Scientist: An aspartate at the very tip of the target chain marks one edge of this site, just beyond a patch of phenylalanines and leucines. The target is an antitoxin from Pseudomonadota.

Target sequence: MESLSANEAKTHFGDLLLKVQREPVQINRNGKAVAVVLSVEDYLNLESLKMQYLKTRVEQAREEMAMGRTIDGNAFFDELLNGTFD

Starting minibinder: SLSLKEAKRIFDNEYKDLLKELFKESGASDEAIEFILKVILLFAQHVGSGKGKKEAKKAIRELREKLRDKINHNEFLALILAVIDDIKERAQ

The predicted pose of the binder on its target:
């Protein structure tokens, strides 16, 4: 991932907009990462991938139900209350 | 770790609308969806911050009382674990 200082990004903002069409750009301030600039296309792709991931988890749960691996209602709530959330 | 505010920001920006869509596809009412989202948010905040355990447990007990037979337990568990696993990784 290419990086620019905040001052470089401000001074060369037009060039920044062109660079993000090829790859994300990290913005540093005082040597620390503070932001990442993405193209709109890359942003929308991330949301689509997350939805596909969540849909896969739902489809897997539906397949488990179809194979008779349903979760008992009390076991379900007990697992949530006593799981590895601590 | 994450603050309660940081965990809420992640949930609101990355999960809230997607989960609404998925629970609507599963047949949940708008009222049920809002309650389910509140429960998932409270667990995400607890897992991310180490705070709010009592609030999260109270919310899941209330979910049991109100929605026991009105939600798909396998799908709900899969989705809440997906959120929680992501929040745990970010909190490290």
């Amino acid at each position: 991932m290419e990086s620019l200082s905040a001052n470089e990004a401000k001074t060369h903002f037009g060039d920044l907009l062109l660079k993000v069409q090829r790859e994300p750009v990290q913005i540093n301030r005082n040597g620390k990462a503070v932001a990442v600039v993405l193209s709109v296309e890359d942003y929308l792709n991330l949301e689509s991938l997350k939805m596909q991931y969540l849909k896969t988890r739902v489809e897997q749960a539906r397949e488990e139900m179809a194979m008779g691996r349903t979760i008992d209602g009390n076991a379900f709530f007990d697992e949530l209350l006593n799981g590895t959330f601590d | 770790s994450l603050s309660l505010k940081e965990a809420k920001r992640i949930f609101d920006n990355e999960y809230k609308d997607l989960l609404k869509e998925l629970f609507k596809e599963s047949g949940a009412s708008d009222e049920a969806i809002e309650f389910i989202l509140k429960v998932i948010l409270l667990f995400a905040q607890h897992v991310g911050s180490g705070k709010g355990k009592k609030e999260a447990k109270k919310a899941i007990r209330e979910l049991r009382e109100k929605l026991r037979d009105k939600i798909n337990h396998n799908e709900f568990l899969a989705l809440i674990l997906a959120v929680i696993d992501d929040i745990k990784e970010r909190a490290q």

How do they fit together?

Colleague: All structures and outcomes here come from computation, not experiment. Binder helix 1 lies against target K50, M51 and L54, while helix 3 covers target F77, L80 and L81 and reaches that aspartate, D86. Helix 4 spans both patches. Each step is compared with the best design so far, initially the starting one.

Scientist: In the model, does K88T tighten or loosen the complex?

Colleague: Neither; the modelled complex is about as tight. At this helix 4 position, neither lysine nor the shorter threonine makes steady contact with the target.

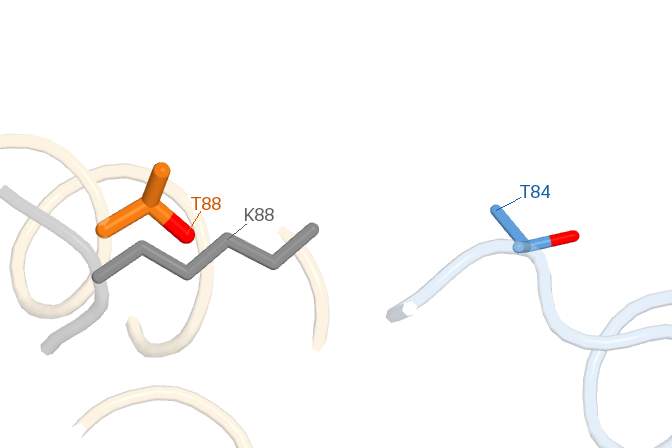
K88T near target T84, with the old side chain gray, the new one orange and the target's residues blue. In every panel, a dashed line is a polar contact in that particular model; the text follows the consensus of the predictions, so the two can differ.

Scientist: Would switching to A78V improve our binder?

Colleague: No, it is predicted to be a lateral change. The helix 4 alanine rests against target R57. Valine also reaches target A61, but that extra contact apparently adds little.

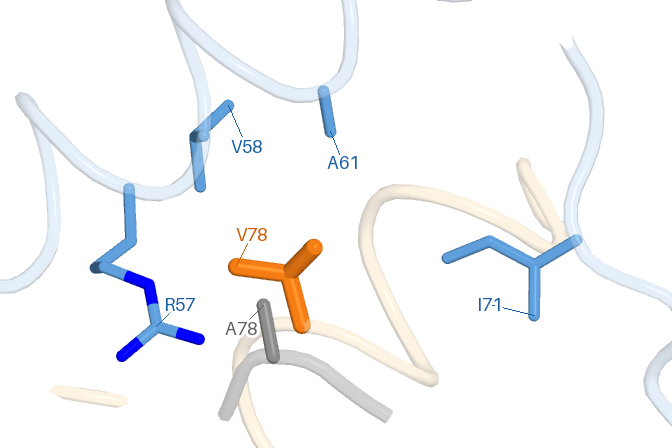
A78V among target R57, V58, A61 and I71.

Scientist: Tell me whether F43W leaves binding better or worse.

Colleague: Neither; predicted binding is about equal. On helix 2, phenylalanine only grazes target L80, whereas tryptophan settles against it. Binder K57 and K88 also gain hydrogen bonds to the target backbone, so the contacts don't explain the tie.

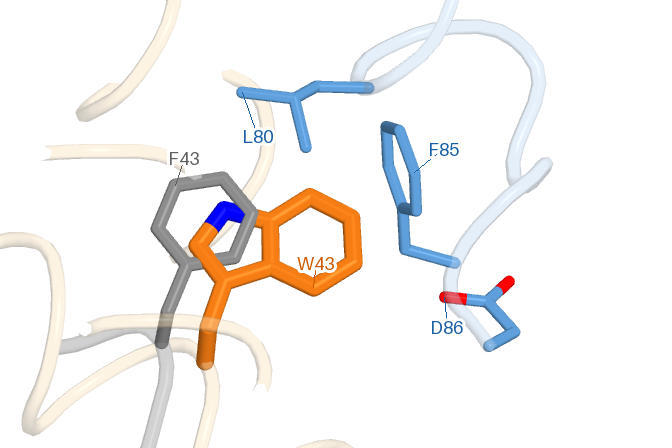
F43W beside target L80, F85 and D86.

Scientist: How does L77Y compare with the best design so far?

Colleague: It probably matches it. Leucine and tyrosine on helix 4 both lie against target I71 and F76, so the ring seems to do the same hydrophobic job.

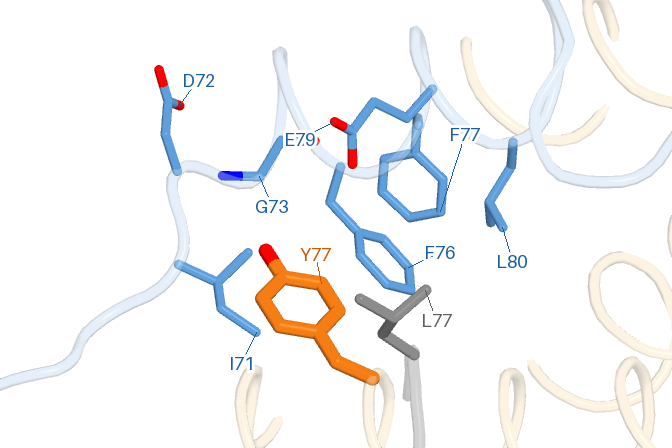
L77Y with target residues including I71, F76 and F77.

Scientist: Should N72K be avoided?

Colleague: Not necessarily; it is predicted to be neutral. This loop residue goes from brushing target M65 to brushing target I71. Binder I80 and L81 gain contact with target F77 and F76 respectively, without evident benefit.

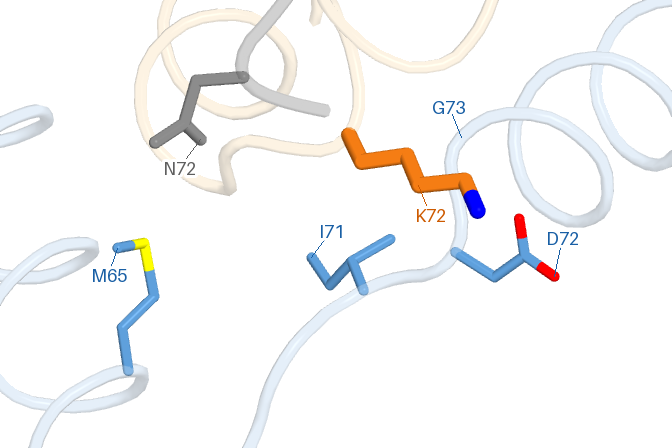
N72K near target M65, I71, D72 and G73.

Scientist: Does K53L tighten or loosen the modelled complex?

Colleague: Neither, by the prediction. The helix 3 lysine forms a salt bridge with target D86, which leucine hardly reaches. That pairing may be worth little, as is common for charges exposed to water.

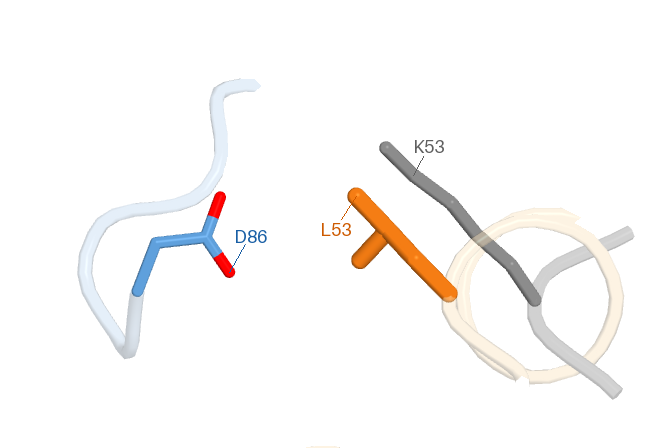
K53L beside target D86.

Scientist: Would adopting A82F be an improvement?

Colleague: No, a predicted setback. The helix 4 alanine sits just within reach of target Y53, L54 and R57. With phenylalanine, the binder cannot be placed reliably on the target. A plausible reading is that the ring has no room there.

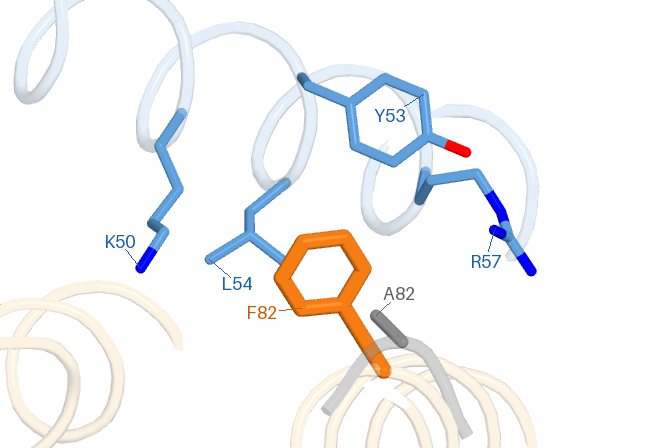
A82F among target K50, Y53, L54 and R57.

Scientist: Is binding better or worse with L22D?

Colleague: Worse, in the model. The helix 1 leucine nestles against target M51, L54 and K55, and the aspartate variant has no dependable bound arrangement. The substitution likely removes hydrophobic packing and puts a charge where shedding water is costly.

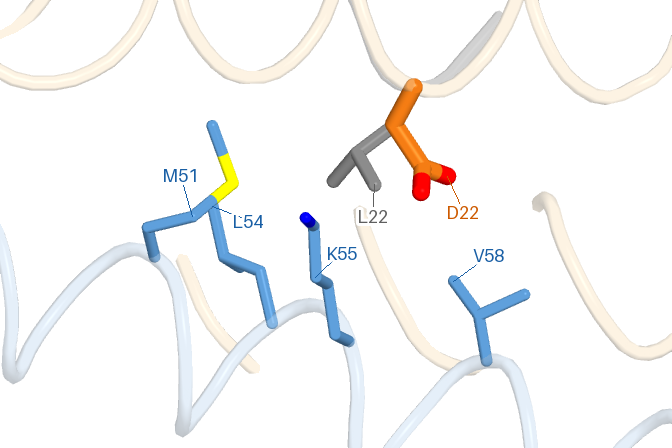
L22D among target M51, L54, K55 and V58.

Scientist: Evaluate F43Y against the best design so far, still the starting one.

Colleague: It probably outperforms it, and is carried forward. Where phenylalanine only skims target L80, tyrosine lies against target L80 and D86 and hydrogen-bonds to the aspartate. Binder V47 and K88 also engage D86, and binder Y15 gains a hydrogen bond to target K50. Since tryptophan reaches L80 without benefit, the advantage likely comes from tyrosine's well-placed hydroxyl.

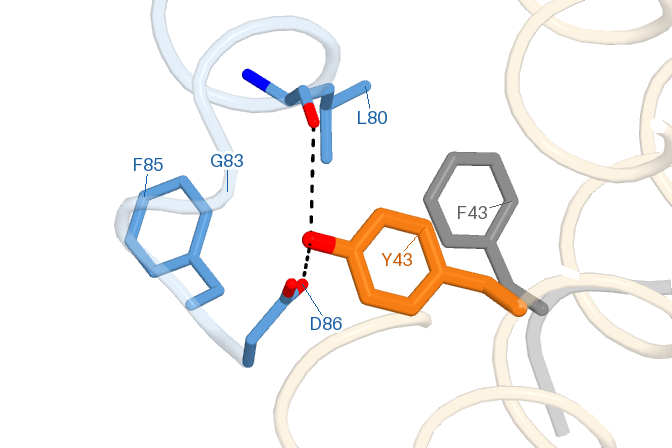
F43Y beside target L80, G83, F85 and D86.

Scientist: Should we avoid adding L18K?

Colleague: No, it boosts predicted binding and is kept alongside F43Y. The helix 1 leucine touches target K50, M51 and L54. Lysine preserves those contacts and adds a salt bridge with target E47, while binder I71 gains contact with target F77. Lysine's long hydrocarbon stem seems to stand in for leucine as its charged tip reaches the acid bordering the patch.

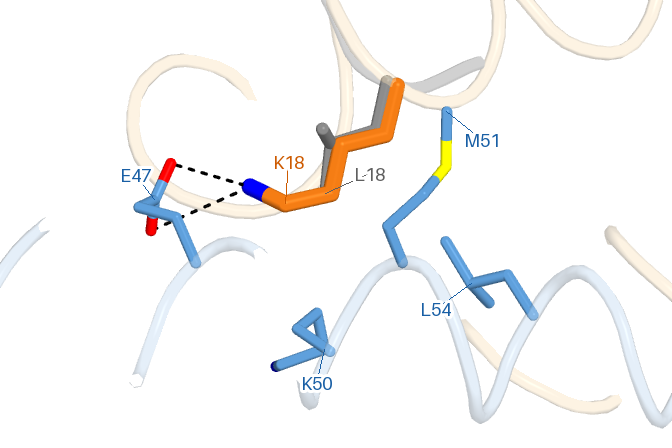
L18K among target E47, K50, M51 and L54.

Scientist: Does I80F make the complex tighter or looser?

Colleague: It tightens the modelled complex and joins the best design so far. Isoleucine on helix 4 scarcely meets target L80, while phenylalanine presses against target L80 and F85, probably filling hydrophobic space more fully. Elsewhere, binder H46 and K53 pick up contacts with target D86, and binder H73 with target I71, though binder Y15 loses its hydrogen bond and binder I84 leaves target F85.

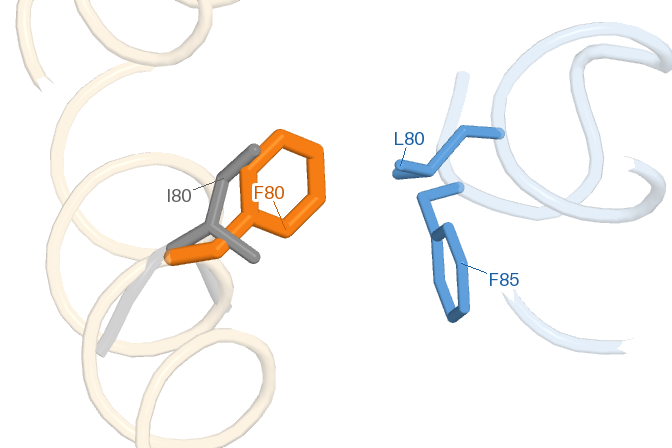
I80F beside target L80 and F85.

Scientist: Would moving to K88Y improve the binder?

Colleague: No, the prediction is a setback. In this design, binder K88 touches target D86 and hydrogen-bonds to the backbone of target F85 and D86. Tyrosine holds no steady contact, binder H46 and V47 lose their packing on D86, and binder S26 loses its hydrogen bond to target R62. The earlier K88T may be harmless because the lysine in that design is not engaged.

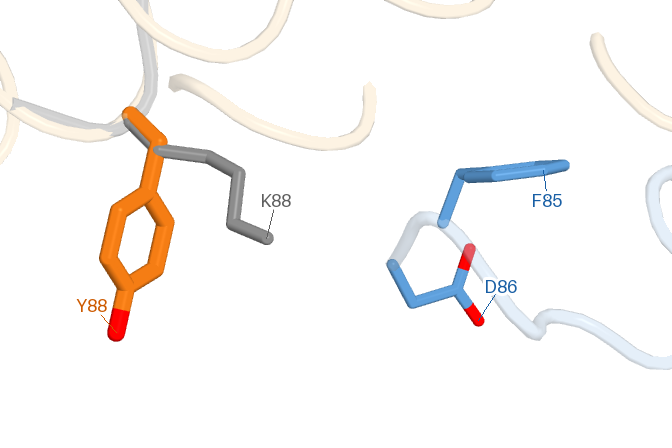
K88Y near target F85 and D86.

Scientist: Tell me whether L79M binds better or worse.

Colleague: Worse, as computed. The helix 4 leucine contacts target L54 and V58, but methionine keeps only V58, and binder N74 loses touch with target T70. Leucine's branched shape probably fits this helical face better than a slender, flexible chain.

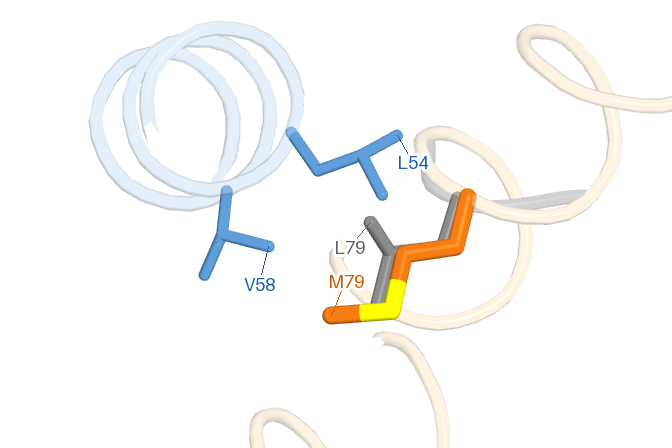
L79M beside target L54 and V58.

Scientist: How does E89F measure up?

Colleague: It probably matches the best design so far. Neither glutamate nor phenylalanine at this helix 4 position steadily touches the target, so the ring appears to have nothing to grip.

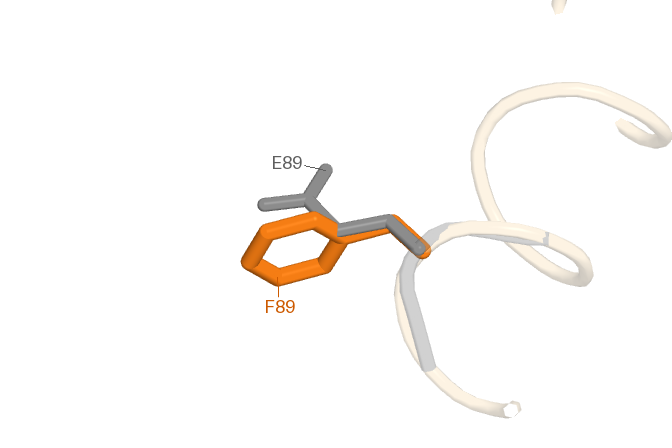
E89F, with no target residue close enough to be drawn.

Scientist: Should F80Y be avoided?

Colleague: Yes, predicted binding drops. Both rings contact target L80 and F85. With tyrosine, however, binder Y43 loses its packing on F85 and its bond to the backbone of target D86, and binder H46 loses its hydrogen bond to D86. A new bond from binder K57 to the backbone of target L81 apparently fails to compensate. The hydroxyl may suit this hydrophobic spot poorly and unsettle the target's tail.

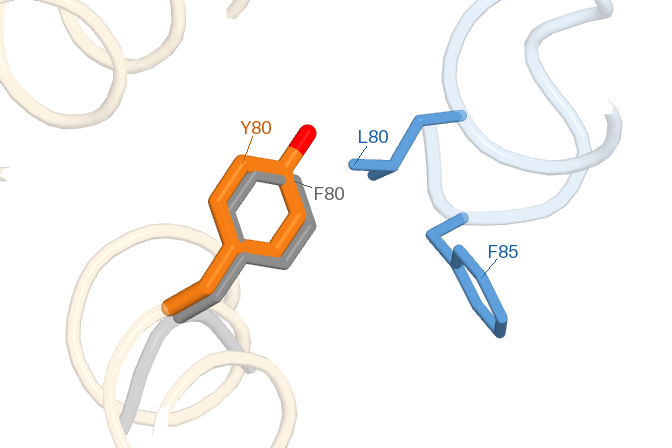
F80Y beside target L80 and F85.

Scientist: In the model, does K53E tighten or loosen things?

Colleague: Neither; computed binding is about the same. The salt bridge with target D86 gives way to neighboring negative charges. Binder H46 stops packing against D86, while binder K57 gains a bond to the backbone of target L81. Together with K53L, this suggests that charge at binder position 53 matters little.

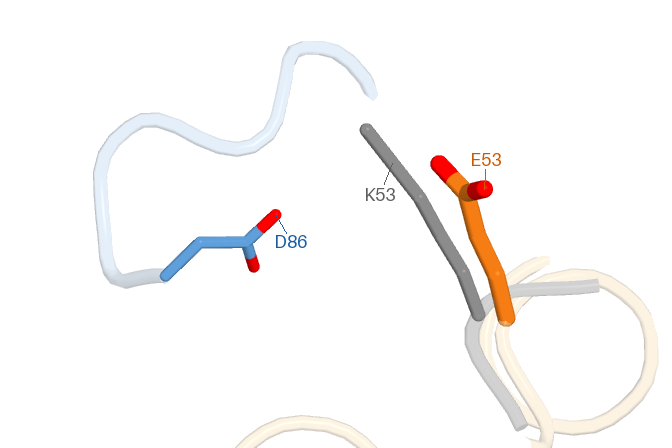
K53E beside target D86.

Scientist: Would swapping in E75K improve the design?

Colleague: No, it is an expected setback. The helix 4 glutamate rests on target V58 and R62 and forms a salt bridge with the arginine. Lysine retains only V58. Binder S26 also loses its bond to R62, and binder H73 and N74 lose some packing, although binder Y15 and F76 gain contacts. This charge pair seems to matter, perhaps because it sits within the packed interface.

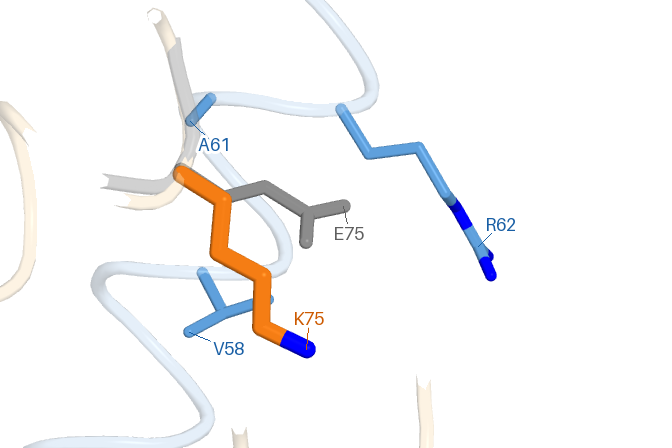
E75K near target V58, A61 and R62.

Scientist: Does H46R leave binding better or worse?

Colleague: Neither; predicted binding looks about equal. The helix 2 histidine touches and hydrogen-bonds to target D86, and arginine forms a salt bridge there instead. Binder K53 loses its own bridge to D86, binder I60 leaves target F77, and binder Y43 gains contact with target L80. The exchanges may simply cancel.

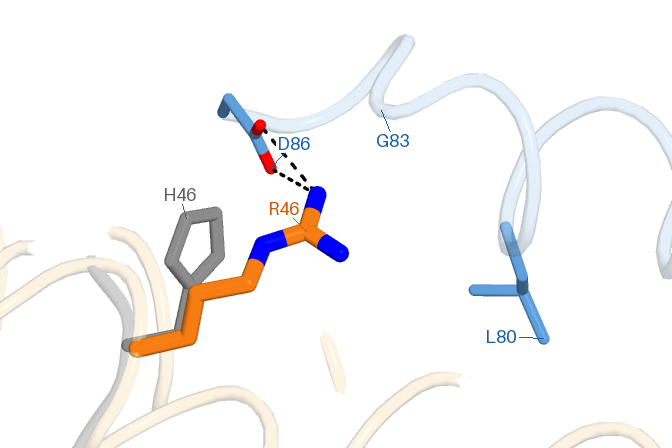
H46R near target L80, G83 and D86.

Scientist: Which design ranks highest overall?

Colleague: The one carrying F43Y+L18K+I80F. It is predicted to bind far better than the start, with a confidently modelled interface.

Final sequence: SLSLKEAKRIFDNEYKDKLKELFKESGASDEAIEFILKVILLYAQHVGSGKGKKEAKKAIRELREKLRDKINHNEFLALFLAVIDDIKERAQ

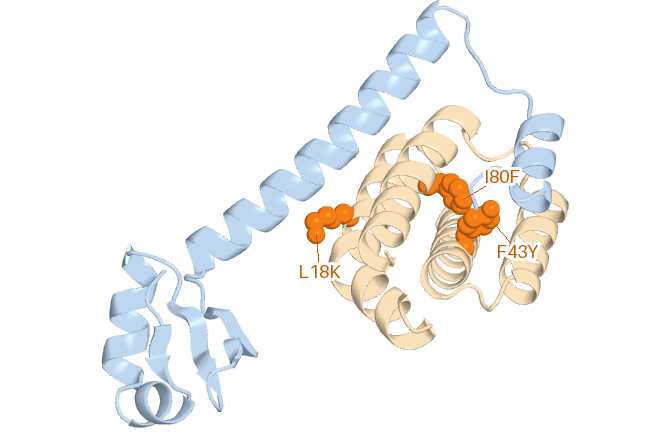
The whole final complex, with the target pale blue, the binder pale orange and the side chains that differ from the start as orange spheres.

Scientist: So what does this target want from a binder?

Colleague: The predictions favor fitted hydrophobic packing bordered by matching polar groups. Along the target helix bearing L54, that means leucines at binder positions 22 and 79, lysine at 18 to reach target E47, and glutamate at 75 facing target R62. Binder I60, F76 and L77 cover the target's aromatic patch. At the target's tail, they favor phenylalanine at binder position 80 against target L80 and F85, with binder Y43 and K88 donating hydrogen bonds around target D86, and either histidine or arginine at binder position 46.

On the binder, they disfavor a bulky ring at 82, aspartate at 22, methionine at 79, lysine at 75, tyrosine at 80, and trading an engaged K88 for tyrosine. Changing the charge at 53 or adding a ring at 89 offers no predicted gain.